The starting design was a 69-residue minibinder modelled against a VRR-NUC domain-containing protein. All structures and outcomes here came from computation, and none was measured.

Target sequence: MRAAILRLMLPGKLGAVKLGPEDRITIELANRLRAWTIEQRLRAVWTHIPNEVGGGTKNAKIRYAIAKALGMIPGASDFIFMWGAGAAAIEIKAPDGRQSANQSDFQKWCEAENVPYHIAKSADEAEKILRDLGVLS

Starting binder sequence: SAQNELLFLKLLVMQFEGLYPDYKAALDEAEAEGAPEEMIEWYRENVRMIQEGHANAKAEYDALKAALS

Here is the predicted structure of the unmutated complex.
């Protein structure tokens, strides 16, 4: 990873980069998740799920179809967490963001299987969720 | 279950192994470019903590694996 990209990943360094509001929250949370992992405070493995496949061009439609063939589930949450006793999904939303139909379907699937599913509108909200789940000290 | 915990610990070890090359490369680049000393020290501390977390997770994994054998 190049130093400029890692600087984007540094806590509190988002202000110089043009990002949408949801991406800003997502990057801020990922930075906290990396820091908490490094500090041994987060007892869960985690990843971001890149569910967004580009705009309306023909190449974007082909990439989307390939992603689905590879197993992407449209509407899967932005983050998943797994630990020995369980798993959880966290969906990131900007304050004025709305859940899509695919995201609502994924939430229903999680709830039917008793997998915790949460929506967070800030990194602070996601932090509280992780503490309440018992995985973040 | 003990098997689920063993799997989790193995994945945690892998997560630290994935972090190390990125932070080490960033440290090496910062040193080569003459970055401010505070930034270099921050990278050094993160690299140290990654190595510590890796060692701790691996020790926990080995201990649990031995207890189950």

The binder lay against the target with two helices. On the first, Phe8, Leu11, Leu12 and Gln15 gathered around target Val45, while Phe16, Leu19 and Tyr23 ran along the target helix bearing Arg34, Thr37 and Ile38. On the second, Trp42 covered target Leu10 and Pro11, and Met49 and Ile50 met Ile38. Binder Asn56 hydrogen-bonded to target Gln40, and binder Glu5 and Glu60 formed salt bridges with target Arg43.

The first candidate combined Asn46Gln and Met49Lys on the second helix, where Asn46 grazed target Ile38 and Met49 rested against it. With both introduced, predicted affinity rose, and this became the running best. Gln46 and Lys49 kept those contacts, and binder Leu19 gained one with target Thr37. Lysine's long chain can cover a hydrophobic residue while leaving its charge in water, but neither mutation could be credited alone.

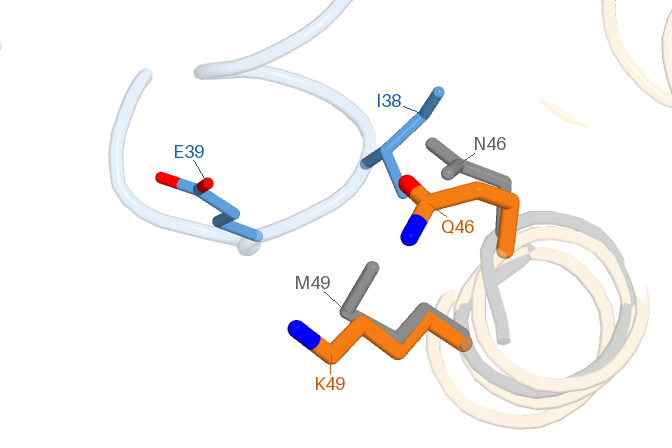
Met49Lys and Asn46Gln near target Ile38 and Glu39, with old side chains gray, new ones orange and target residues blue. Only one of the repeated predictions is pictured each time, with dashes for its possible hydrogen bonds; a bond that most other predictions lack is treated as absent in the text.

Glu5Arg changed a first-helix residue that now only brushed target Arg43 and Gly84. The binder's modelled hold became far weaker, and it had no reliable placement on the target. A positive charge beside Arg43 was probably repelled.

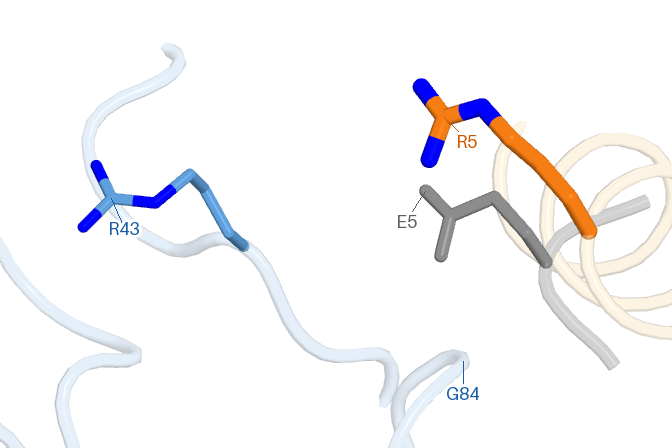
Glu5Arg beside target Arg43 and Gly84.

Glu52Gln neutralized a second-helix residue lying at the fringe of target Gln40. The mutation compromised predicted affinity. Gln52 made the same faint contact, so the contacts left the loss unexplained.

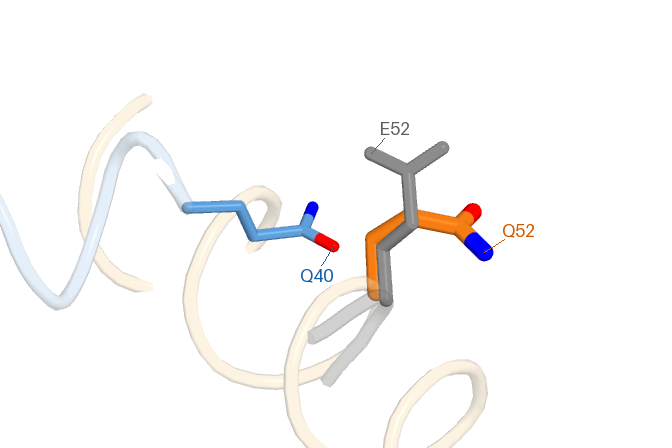
Glu52Gln near target Gln40.

The next candidate paired Phe8Leu with Glu60Lys. Binder Phe8 nestled against target Arg43, Ala44, Val45 and Trp83, and Glu60 paired with Arg43. Computed affinity fell far below the running best, and no dependable bound arrangement emerged. Either shrinking the aromatic ring or reversing the charge could have been responsible.

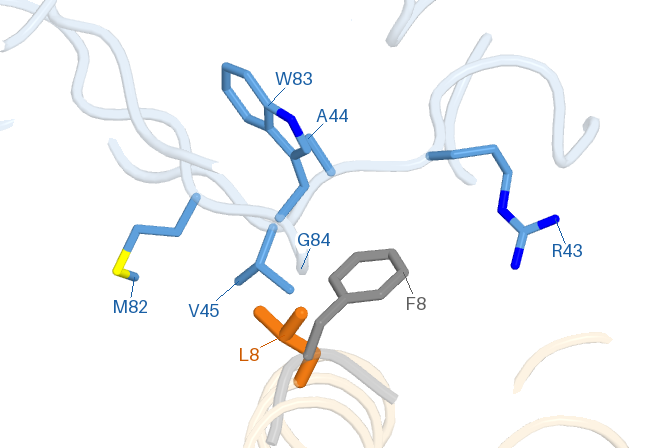
Phe8Leu among target Arg43, Ala44, Val45, Met82, Trp83 and Gly84.

Leu11Met and Phe16Asn altered first-helix residues that leaned on target Val45 and Thr37, respectively. The pair was predicted to come out far behind the running best. Met11 still reached Val45, but Asn16 made no lasting contact, and binder Asn4 lost target Gly84. Giving up the ring's cover of Thr37 was a plausible cause, though Met11 may have contributed.

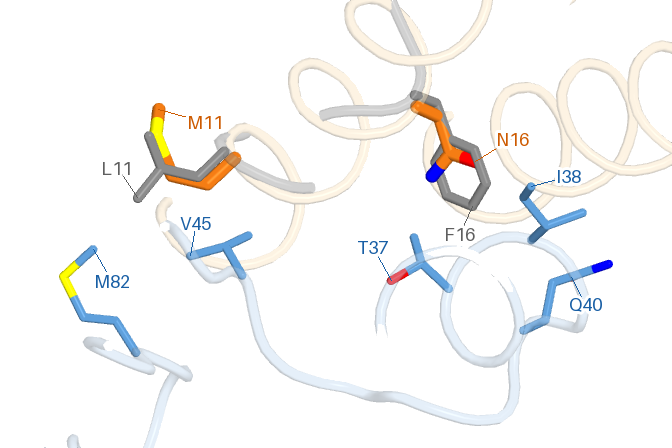
Leu11Met and Phe16Asn with target Thr37, Ile38, Gln40, Val45 and Met82.

Phe8Tyr added a hydroxyl to the ring beside target Val45 and Trp83, and came with Met39Asp at a second-helix position lacking stable target contact. With these introduced, expected affinity fell. Tyr8 kept the same neighbors and Asp39 stayed clear of the target, so the contacts did not reveal which mutation was costly.

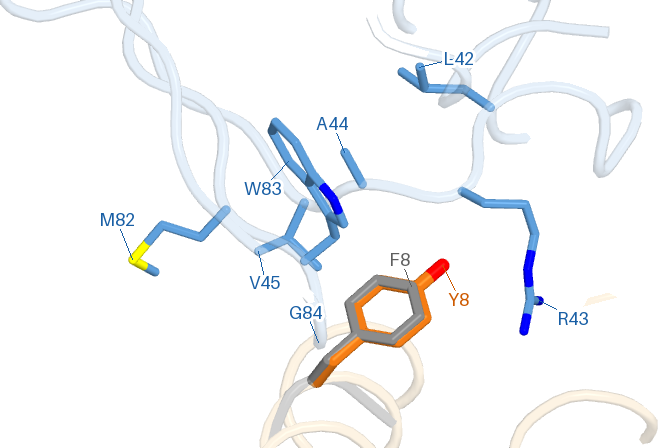
Phe8Tyr with target residues Leu42 to Val45 and Met82 to Gly84.

Leu9Phe and Ile50His came next. Binder Leu9 skimmed target Arg43, and Ile50 sat against target Ile38. In this variant the predicted hold was far weaker, and the binder's position became uncertain. Polar histidine may have been a poor partner for Ile38, or phenylalanine too bulky at position 9.

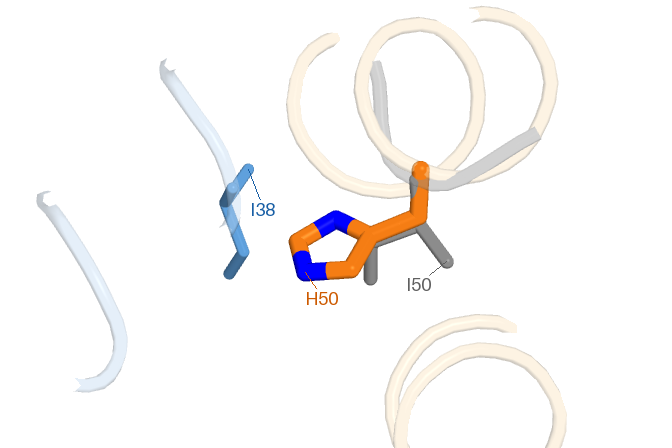
Ile50His beside target Ile38, with the variant superimposed on the earlier design's pose.

Tyr43Leu replaced a second-helix ring that had no persistent target contact. The mutation lowered modelled affinity. Leu43 made no such contact either, so any role for the tyrosine, perhaps in supporting the binder's fold, remained a guess.

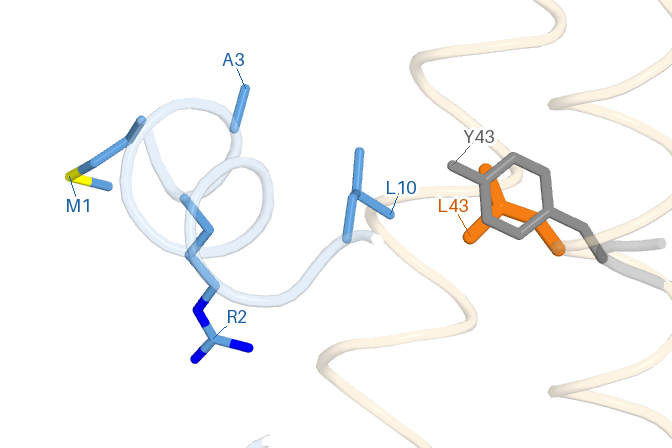
Tyr43Leu with target Met1, Arg2, Ala3 and Leu10.

Leu11Arg introduced a charge where binder Leu11 met target Val45. Predicted affinity dropped steeply relative to the running best. Arg11 still lay against Val45, but a charged group probably suited this hydrophobic patch poorly. Together with the methionine candidate, it suggested a preference for compact, branched leucine.

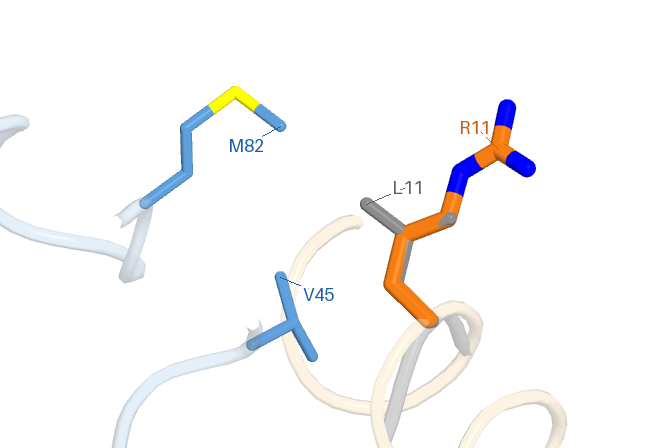
Leu11Arg near target Val45 and Met82.

Asn56Tyr replaced the second-helix amide that hydrogen-bonded to target Gln40. The candidate was computed to finish far behind the running best, without a trustworthy binding pose. The large ring likely could not reproduce a bond made at asparagine's short reach.

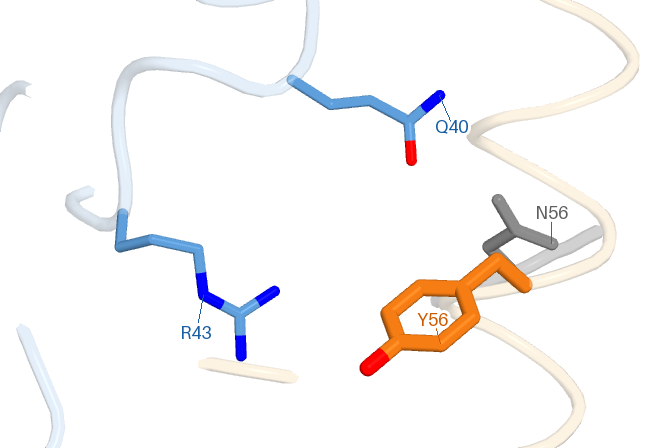
Asn56Tyr near target Gln40 and Arg43, with the variant superimposed on the earlier design's pose.

Phe8Tyr was then paired with Glu52Asn, changing the ring against target Arg43 to Val45 and Trp83 along with the acid near target Gln40. Expected affinity fell sharply, and the binder found no convincing position. Both amides tried at position 52 had now appeared in poorer candidates, hinting that its charge helped, although Tyr8 confounded this comparison.

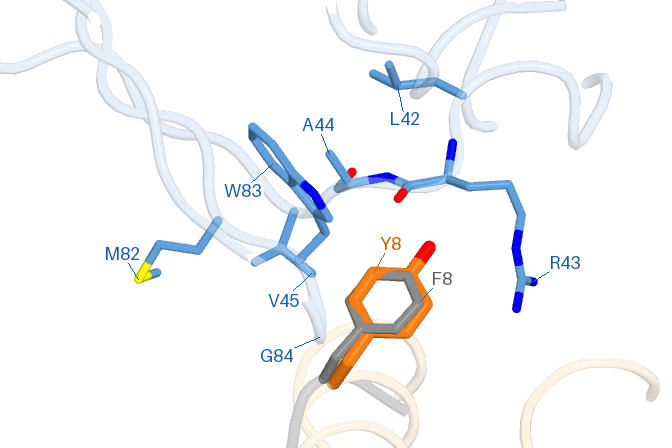
Phe8Tyr alongside target Leu42, Arg43, Ala44, Val45, Met82, Trp83 and Gly84.

Asn4Arg lengthened a residue near the start of the first helix that touched target Gly84. The binder's modelled hold weakened. Arg4 kept that contact, while binder Phe8 picked up Gly84 and Gln15 picked up target Thr37. These added contacts did not account for the decline.

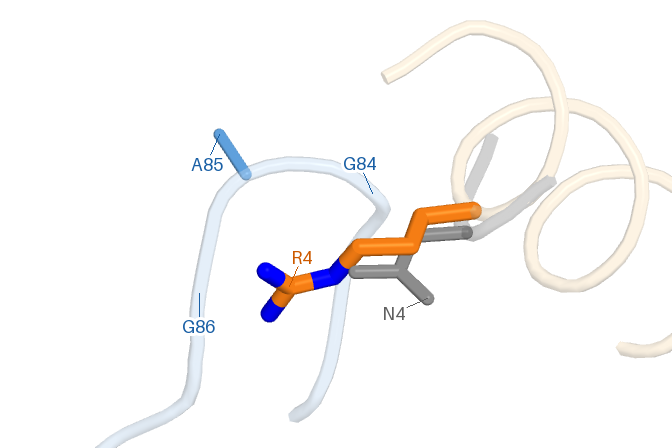
Asn4Arg by target Gly84, Ala85 and Gly86.

Glu5Gln removed the charge from the binder residue bordering target Arg43 and Gly84. The mutation reduced predicted affinity, although Gln5 kept the same light contacts. Since neutralizing this position cost less than reversing its charge, attraction to Arg43 seemed to matter even without a firm salt bridge.

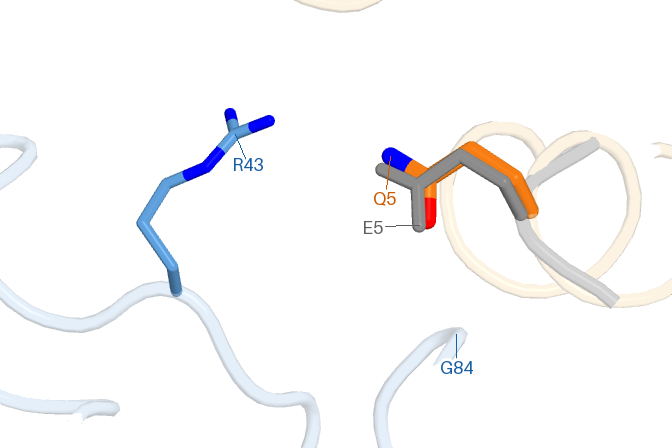
Glu5Gln next to target Arg43 and Gly84.

Gln15Asn was combined with Tyr43Trp. Binder Gln15 lay against target Val45 and hydrogen-bonded to the backbone of Trp46, while Tyr43 had no regular partner on the target. Computed affinity fell far below the running best. Trp43 reached target Leu10, but Asn15 lost both interactions and only grazed Thr37. Asparagine was probably too short to reach the strand, though its effect was not isolated.

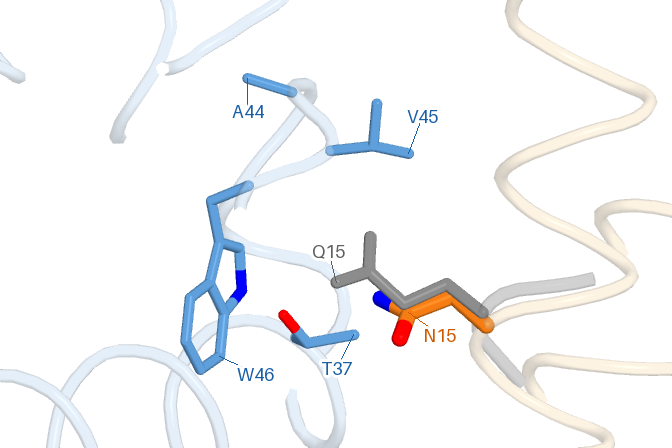
Gln15Asn with target Thr37, Ala44, Val45 and Trp46.

Leu9Gln made a polar residue of the first-helix leucine at the edge of target Arg43. It was predicted to land far behind the running best, and the bound arrangement became unreliable. So light a contact could hardly explain this. With the phenylalanine candidate also faring badly, leucine's shape and hydrophobicity may have helped organize the binder itself.

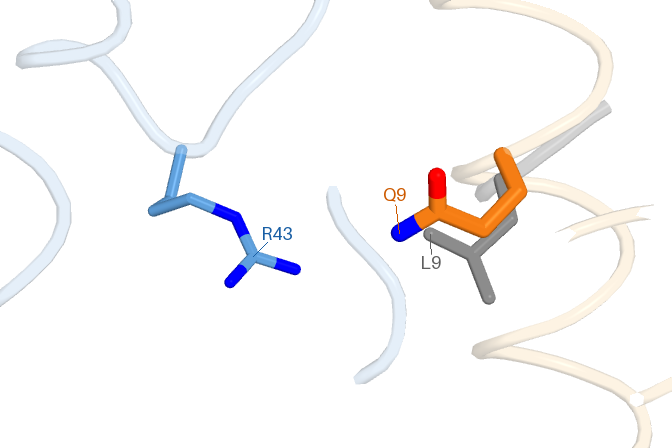
Leu9Gln near target Arg43.

Leu12Tyr enlarged a first-helix residue that rested on target Val45. With it introduced, predicted affinity rose, and the candidate became the running best. Tyr12 retained Val45, added packing against target Arg43 and hydrogen-bonded to the backbone of target Leu42. Tyrosine apparently suited this spot because its ring preserved the hydrophobic contact while its hydroxyl reached a polar partner in the loop.

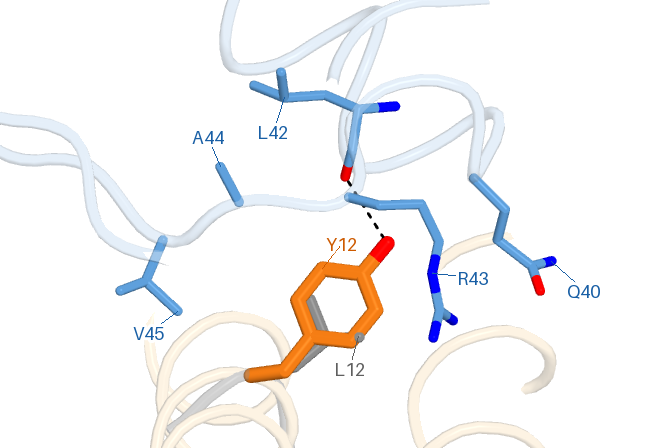
Leu12Tyr with target Gln40, Leu42, Arg43, Ala44 and Val45.

Phe8Tyr was tested alone on this new background, where Phe8 still met target Arg43, Ala44, Val45 and Trp83. The modelled hold was far weaker. Tyr8 added a hydrogen bond to the Arg43 backbone and a contact with Gly84, and binder Asp22 reached target Met1. However, binder Trp42 lost target Pro11, and binder Tyr43 lost a contact it had acquired with target Leu10. Accommodating the hydroxyl may have shifted the binder, and every candidate carrying Tyr8 had trailed its running best.

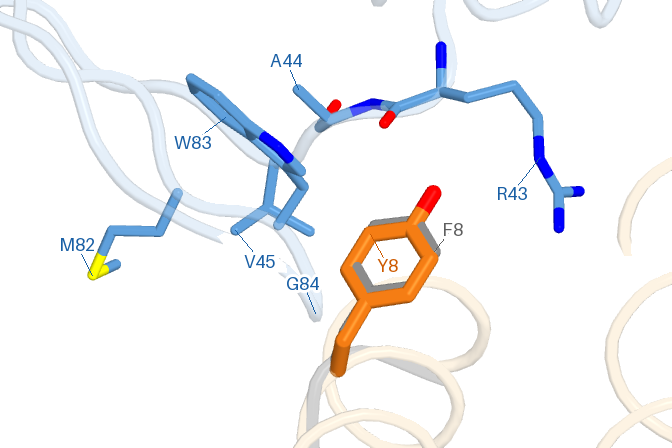
Phe8Tyr against target Arg43, Ala44, Val45, Met82, Trp83 and Gly84.

The best design overall carried Leu12Tyr, Asn46Gln and Met49Lys. It was predicted to bind far better than the starting design, with a confidently modelled interface.

Final binder sequence: SAQNELLFLKLYVMQFEGLYPDYKAALDEAEAEGAPEEMIEWYREQVRKIQEGHANAKAEYDALKAALS

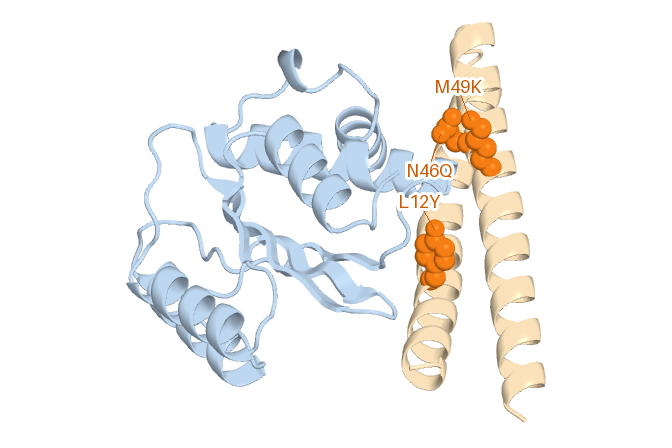
The final complex, with the target pale blue, the binder pale orange and side chains that differ from the start shown as orange spheres.

The predictions favored a binder that surrounded target Val45 with Phe8, Leu11 and Tyr12, and that reached the target backbone through Tyr12 at Leu42 and Gln15 at Trp46. Near target Arg43 they favored acidic side chains, clearly at binder position 5 and more tentatively at 60, while target Gln40 was best met by the short amide of Asn56. The best design also covered target Thr37 and Ile38 with Phe16, Leu19, Tyr23, Ile50 and the chain of Lys49, and target Leu10 and Pro11 with Trp42, though these binder residues were never changed singly.

The predictions disfavored arginine at binder positions 4, 5 and 11, tyrosine at 8 and 56, and replacing Leu9, Tyr43 or Glu52, despite their sparse contacts. A new hydrogen bond accompanied a predicted gain where the existing packing survived, as at position 12, and a predicted loss where packing elsewhere gave way, as at position 8.